# Shaping a minibinder against UreE

An arginine on a strand of the target stood out at the binding site, paired with a binder aspartate and flanked by a binder tryptophan. The target was bacterial urease accessory protein UreE, and the binder was a 64-residue minibinder. All structures here were modelled, so every effect on binding is a prediction rather than a measurement.

Target sequence: MLEIHEVADTTSEAPNNAPVTGRLTLPYELRQKSRLRAQLDDGAEIGLFLPRGTVLRHGDCLRTDSGGLIEVCAAAECVSTVHSDTPLQLLRAAYHLGNRHVPLQIDTHSLRYRHDHVLDDMVRQLGLSVQVEQAPFEPEAGAYGGGHQHAHREDTHGGHTHGEHTHAGHSHD

Starting binder: EVIEAEDVWFRLAEGNNEARILVDGEWVTKKIVSIYYDEKKRLVFKFEDGSRLVLDKNKFYLVR

Folding the sequences together gives this model.
Amino acid sequence: MLEIHEVADTTSEAPNNAPVTGRLTLPYELRQKSRLRAQLDDGAEIGLFLPRGTVLRHGDCLRTDSGGLIEVCAAAECVSTVHSDTPLQLLRAAYHLGNRHVPLQIDTHSLRYRHDHVLDDMVRQLGLSVQVEQAPFEPEAGAYGGGHQHAHREDTHGGHTHGEHTHAGHSHD
Amino acid sequence: EVIEAEDVWFRLAEGNNEARILVDGEWVTKKIVSIYYDEKKRLVFKFEDGSRLVLDKNKFYLVR
Repeated sequence: MLEIHEVADTTSEAPNNAPVTGRLTLPYELRQKSRLRAQLDDGAEIGLFLPRGTVLRHGDCLRTDSGGLIEVCAAAECVSTVHSDTPLQLLRAAYHLGNRHVPLQIDTHSLRYRHDHVLDDMVRQLGLSVQVEQAPFEPEAGAYGGGHQHAHREDTHGGHTHGEHTHAGHSHD
Repeated sequence: EVIEAEDVWFRLAEGNNEARILVDGEWVTKKIVSIYYDEKKRLVFKFEDGSRLVLDKNKFYLVR
């Protein structure tokens, strides 16, 4: 099992000519875990042991001991996508979704969020069409360093602290 | 029936969506047909056989 302890810093690595030797595909929620077992796209087994609070984004690279890089890709997941060529409609929808603390992907002509029939109905009431689909999800980062750092809901317990790392209990991490 | 998974491995490549799940000391491999969030905002992996893997408070549970 290949162990991964850091995200490559591609912005300050001037001689960053290391080859991409693998690809890791995960949905957004798993890209927020500091400890995770996964298989690369070719089936190679890896363990993530990243600093707490790390969020992997599509296009990030993970550094391996061998010097190769693993490219992170966003897996398809069930999302609601809203497309409009009317900027004001998208701005209004983004305002109301943000007011509900919804993780939101924002692009020039579209919004994307985790599919939820209540949210979909609200967006439709604003005059927008909602497409439910399996697609990559890359929501905006929070303005203060990670927009769902503790999921504002009590029922998550700040449990993103990994109160239990059961994978470590069964494997020699 | 709900069983806490002892370990989970994901392979979510194009054309290959699988989870390898360690339950009751045995590894099972299941094909993923959908990844979504339930009404409690838990990440769910729905399997071809109708069972589900649910991420709840940093633990995985196989629901079958």

Each mutant was made from the reference, the best binder up to that point.

## 1. Arg20Leu/Asn58Glu

Binder Arg20 formed a salt bridge with target Glu45, and binder Asn58 hydrogen-bonded to target Lys33. The mutant was predicted to lose much of its affinity. It could not be placed reliably, so no contacts explained the loss.

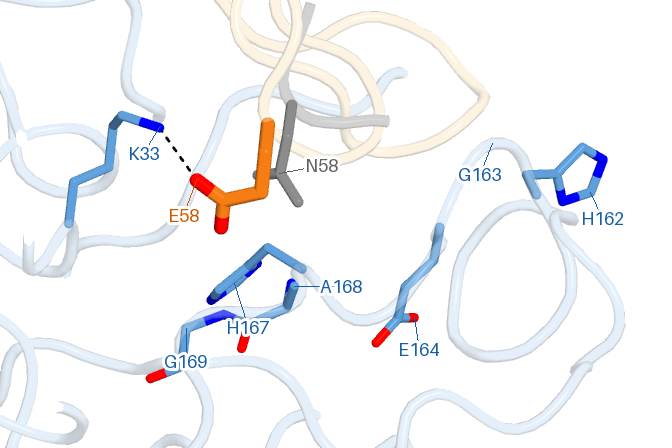
Asn58Glu with target Lys33, His162 and Glu164, showing the old side chain in gray, the new in orange and target residues in blue. Only one of the repeated predictions is pictured each time, with dashes for its possible hydrogen bonds; a bond that most other predictions lack is treated as absent in the text.

## 2. Leu12Val/Ile35Met

In a binder loop, Leu12 touched target Thr25, Leu26 and Pro27. On binder strand 5, Ile35 met target Pro27 and Glu77 and made a backbone hydrogen bond with Cys78. Given these changes, the mutant was expected to fall short of the reference. Its position was uncertain, though either change may have spoiled the fit around the proline.

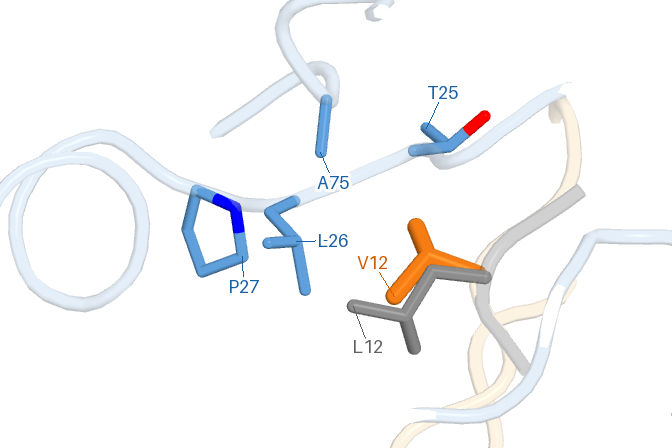
Leu12Val with target Thr25, Leu26, Pro27 and Ala75.

## 3. Arg20Met/Leu43Ala

Binder Arg20 paired with target Glu45, while Leu43, on binder strand 6, rested against target Glu29 and Leu30. Together, the changes appeared to disfavor modelled binding. Met20 traded the salt bridge for contact with target Gln39, and Ala43 no longer reached target Leu30. Binder Arg11 also lost a hydrogen bond, so several small losses may have added up.

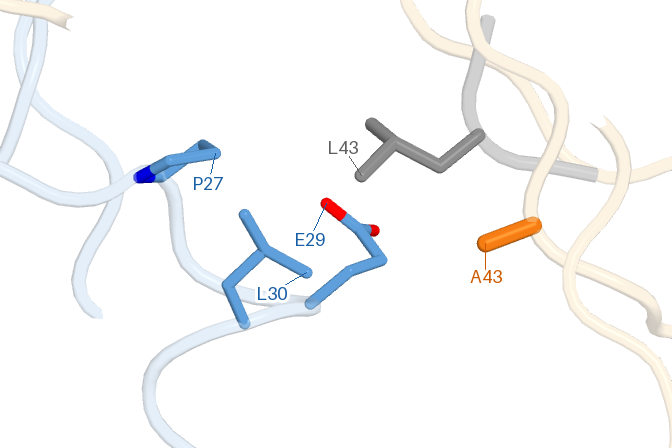
Leu43Ala with target Pro27, Glu29 and Leu30.

## 4. Asp7Pro/Arg20Met

Binder Asp7 and Arg20 formed salt bridges with target Arg37 and Glu45, respectively. Replacing both weakened predicted affinity and left no dependable complex. Both charges were gone, and proline, lacking a backbone NH, may also have disturbed binder strand 2.

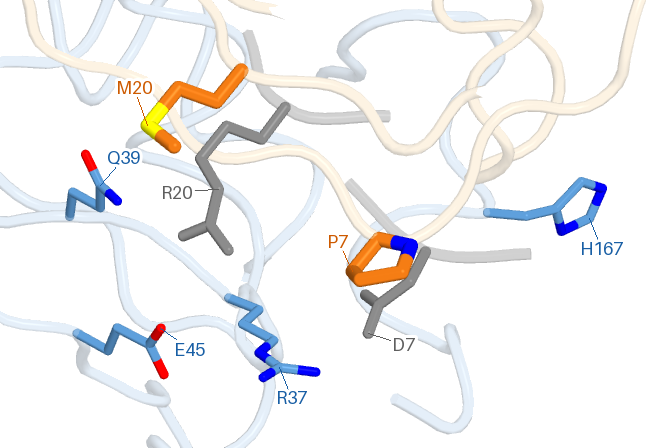
Asp7Pro/Arg20Met with target Arg37, Gln39 and Glu45.

## 5. Arg11Asn/Tyr36Val

Binder Arg11 touched target Gln39 and Gly43 and hydrogen-bonded to the Asp41 backbone, while binder Tyr36 grazed target Cys78. This mutant gained predicted affinity and became the reference. Asn11 hydrogen-bonded to target Gln39 and the Leu40 backbone, and Val36 settled against target Cys78. The shorter side chains perhaps fitted more closely, although neither was tested alone.

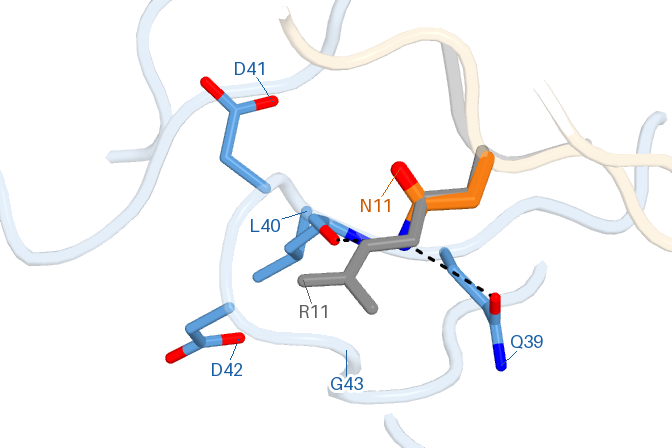
Arg11Asn with target Gln39, Leu40 and Asp41.

## 6. Ile35Val/Tyr37Arg

Binder Ile35 contacted target Pro27, Glu77 and Cys78; binder Tyr37 hydrogen-bonded to target Glu77 and leaned on Arg114. With both replaced, binding was expected to fall far below that of the reference. No trustworthy arrangement emerged, but the new arginine may have been repelled by target Arg114.

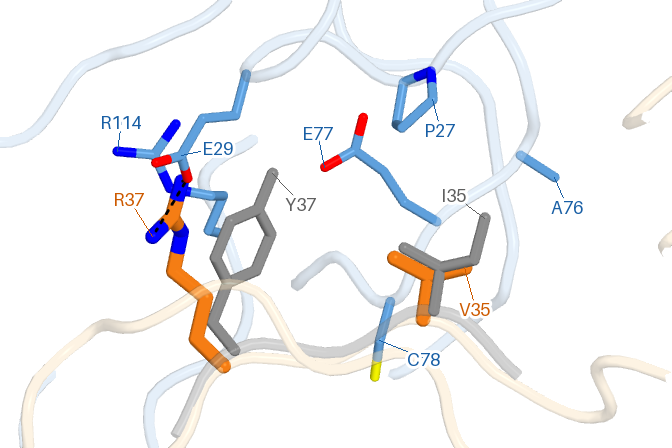
Ile35Val/Tyr37Arg with target Pro27, Glu77, Cys78 and Arg114.

## 7. Trp9Thr/Arg20Asp

Binder Trp9 covered target Met1, Arg37, Ala38 and Glu45, the last also paired with binder Arg20. As a pair, the changes appeared neutral in the model and were not kept. Asp20 only brushed target Gln39, but Thr9 preserved most of the packing and hydrogen-bonded to target Glu45, possibly offsetting the lost salt bridge.

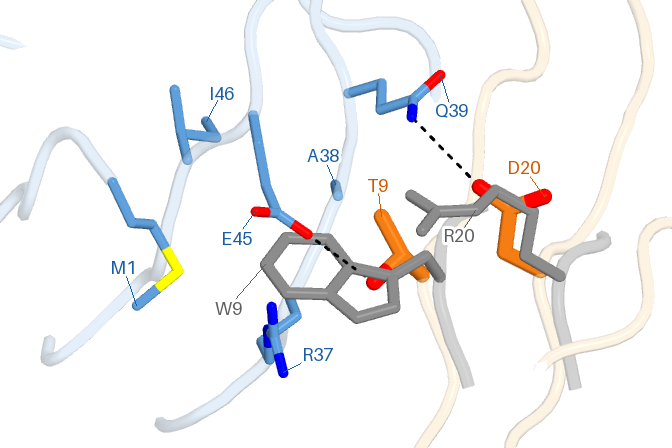
Trp9Thr/Arg20Asp with target Arg37, Ala38, Gln39 and Glu45.

## 8. Tyr37Asp/Asn58Gln

Binder Tyr37 and Asn58 hydrogen-bonded to target Glu77 and Lys33, respectively. These changes sharply weakened predicted affinity, and the binding geometry was unresolved. Aspartate removed the aromatic ring and may have put like charges together near target Glu77.

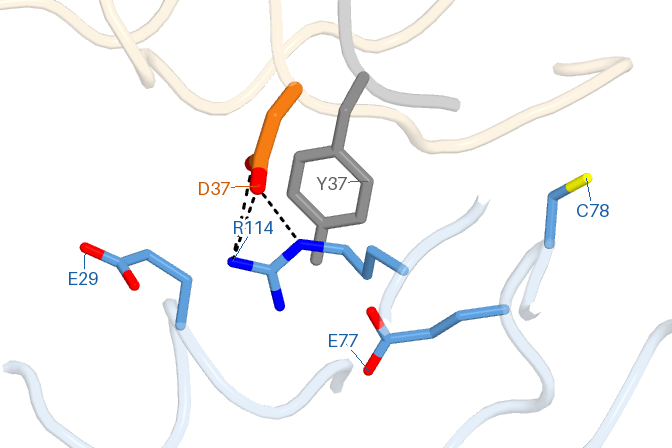
Tyr37Asp with target Glu29, Glu77 and Arg114.

## 9. Asn11Arg/Leu12Val

Binder Asn11 bonded to target Gln39 and Leu40, while binder Leu12 lay along target Thr25 to Pro27. The mutant suffered a large loss of predicted affinity. Its contacts could not be read reliably, but undoing the asparagine change and shortening its neighbor may have loosened adjacent anchors.

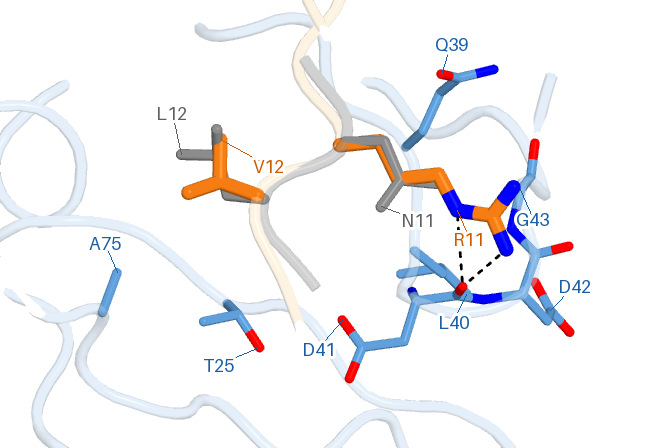
Asn11Arg/Leu12Val with target Thr25, Gln39, Leu40 and Asp41.

## 10. Leu12Met/Phe60His

Binder Leu12 spanned target Thr25 to Pro27, whereas binder Phe60 scarcely reached target Leu30. Given these changes, the mutant was expected to trail the reference. Met12 retained only target Pro27, His60 made no lasting contact, and binder Asn11 lost its bond to target Leu40. Flexible methionine probably covered this patch less well.

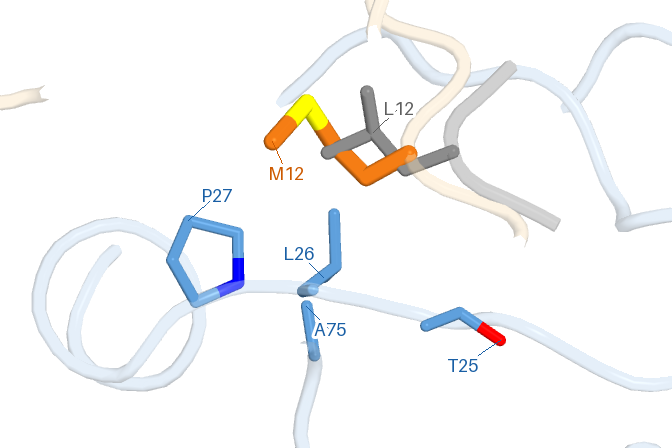
Leu12Met with target Thr25, Leu26 and Pro27.

## 11. Asp7Arg/Trp9Gly

Binder Asp7 and Trp9 both touched target Arg37, the aspartate through a salt bridge. Taken together, the changes strongly disfavored computed binding. Arg7 put a positive charge beside target Arg37, Gly9 only skimmed target Gln39, and binder Arg20 lost its salt bridge. Repulsion and missing packing likely both contributed.

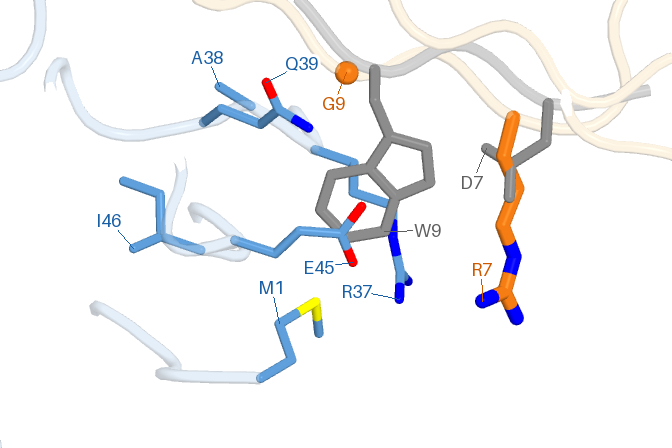
Asp7Arg/Trp9Gly with target Met1, Arg37, Ala38 and Glu45.

## 12. Ala13Thr/Val36Tyr

Binder Ala13, in a loop, touched target Asp41, and binder Val36 met target Cys78. The changes lowered predicted affinity. Thr13 kept its contact, while the restored Tyr36 hardly reached the cysteine. Looser packing there or extra bulk in the loop could have been responsible.

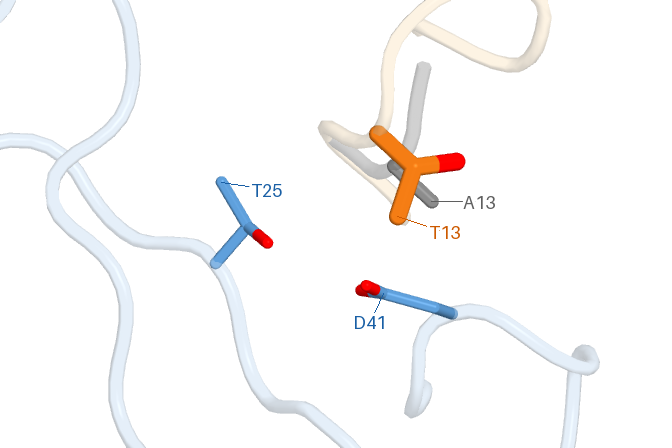
Ala13Thr with target Thr25 and Asp41.

## 13. Trp9Gln/Asn58Asp

Binder Trp9 lay over target Met1, Arg37, Ala38 and Glu45, and binder Asn58 bonded to target Lys33. The mutant roughly kept its predicted affinity, and the reference stood. Gln9 touched only target Glu45, but Asp58 formed a salt bridge with target Lys33, which may have compensated.

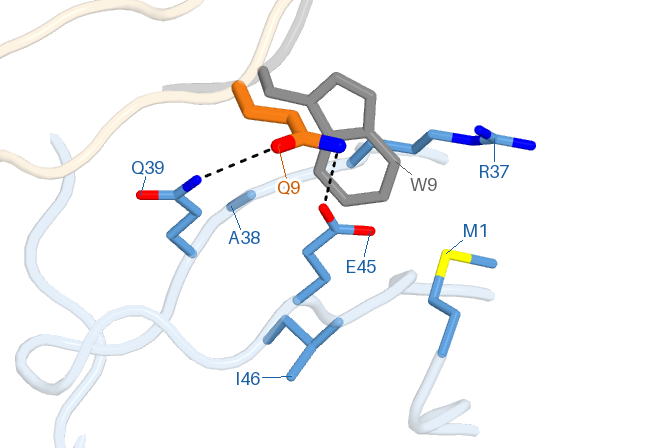
Trp9Gln with target Met1, Arg37, Ala38 and Glu45.

## 14. Ala13Thr/Ile35Val

Binder Ala13 met target Asp41, and binder Ile35 packed against target Pro27 and Glu77. With these changes, the mutant was expected to bind less well than the reference. Thr13 kept its contact and Val35 gained a backbone hydrogen bond to target Gln134, but neither Val35 nor binder Leu12 now reached target Pro27. That lost packing may have outweighed the new bond.

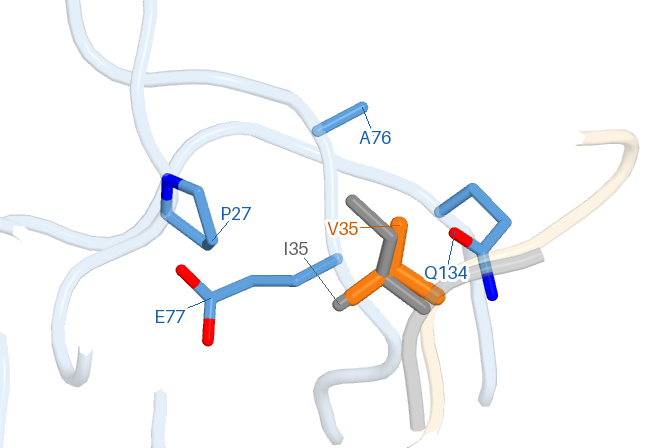
Ile35Val with target Pro27, Glu77 and Gln134.

## 15. Trp9Gln/Leu43His

Binder Trp9 covered the patch around target Arg37, and binder Leu43 touched Glu29 and Leu30 on a target helix. In combination, the changes strongly disfavored modelled binding, leaving no credible placement. Since Gln9 had been tolerated alongside Asp58, either polar histidine beside target Leu30 or the absence of that compensation may have mattered.

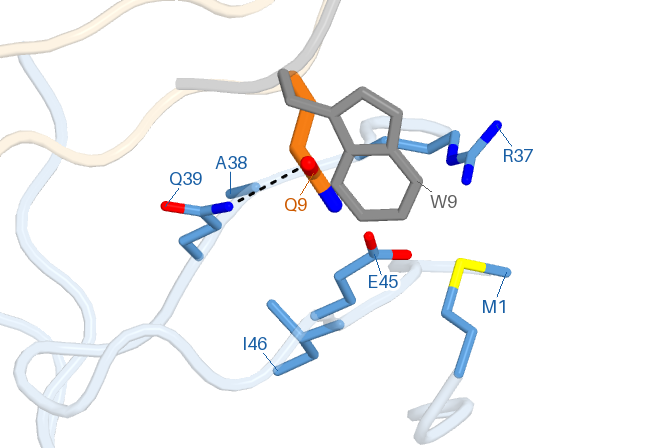
Trp9Gln with target Arg37, Ala38, Gln39 and Glu45.

## 16. Trp9Val/Leu12Tyr

Binder Trp9 contacted target Met1, Arg37, Ala38 and Glu45, and binder Leu12 touched target Thr25 to Pro27. The changes greatly improved predicted affinity, making this mutant the reference. Val9 kept all those contacts except target Met1, while Tyr12 reached target Thr25, Pro27, Leu30 and Ala75.

The binder also shifted. Its Phe10 gained a backbone hydrogen bond with target Arg37 and its Tyr37 bonded to target Glu29, while bonds to the target backbone at Leu40 and Cys78 disappeared. A strand-favoring valine and a broader ring may together have seated the binder better.

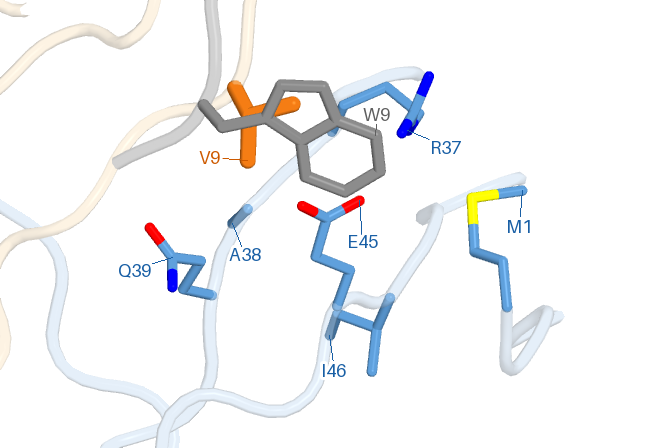
Trp9Val with target Met1, Arg37, Ala38 and Glu45.

## The final design

Mutant 16 was the best overall. It carried Trp9Val/Arg11Asn/Leu12Tyr/Tyr36Val, had a confidently modelled interface, and was predicted to bind far better than the starting design.

Final binder: EVIEAEDVVFNYAEGNNEARILVDGEWVTKKIVSIVYDEKKRLVFKFEDGSRLVLDKNKFYLVR

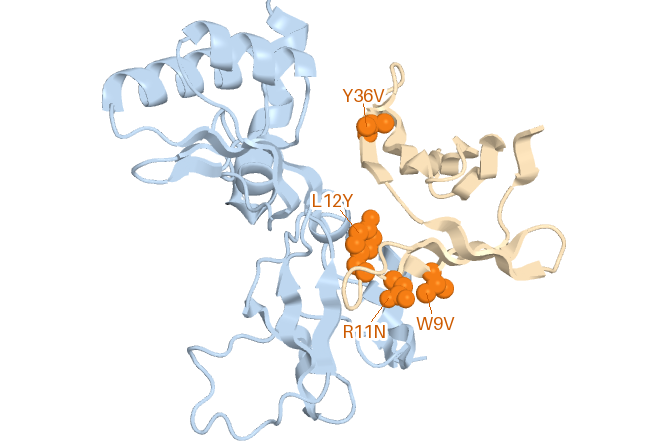
The final complex, with the target in pale blue, the binder in pale orange and side chains that differ from the start as orange spheres.

## What this target wants from a binder

The predictions favored an interface built on binder strand 2. There, Phe10 paired its backbone with target Arg37 and Gln39 and packed against target Leu30 and Leu36. Around it, the preferred binder had an acidic residue at position 7 facing target Arg37, a compact valine at 9, asparagine at 11 against target Gln39, an aromatic tyrosine at 12 over target Pro27 and Leu30, and a small alanine at 13.

On binder strand 5, the models favored hydrophobic Ile35 against target Pro27 and hydrogen-bonding Tyr37 beside target Glu29. Binder Val36 was retained but lay outside the final interface. The salt bridge from binder Arg20 to target Glu45 persisted, though it seemed dispensable when Thr9 bonded to that glutamate.

The predictions argued against arginine or proline at binder position 7, glycine at 9, valine or methionine at 12 or 35, threonine at 13, charge at 37, and alanine or histidine at 43. Because every mutant paired two changes, these preferences for single positions remain inferences.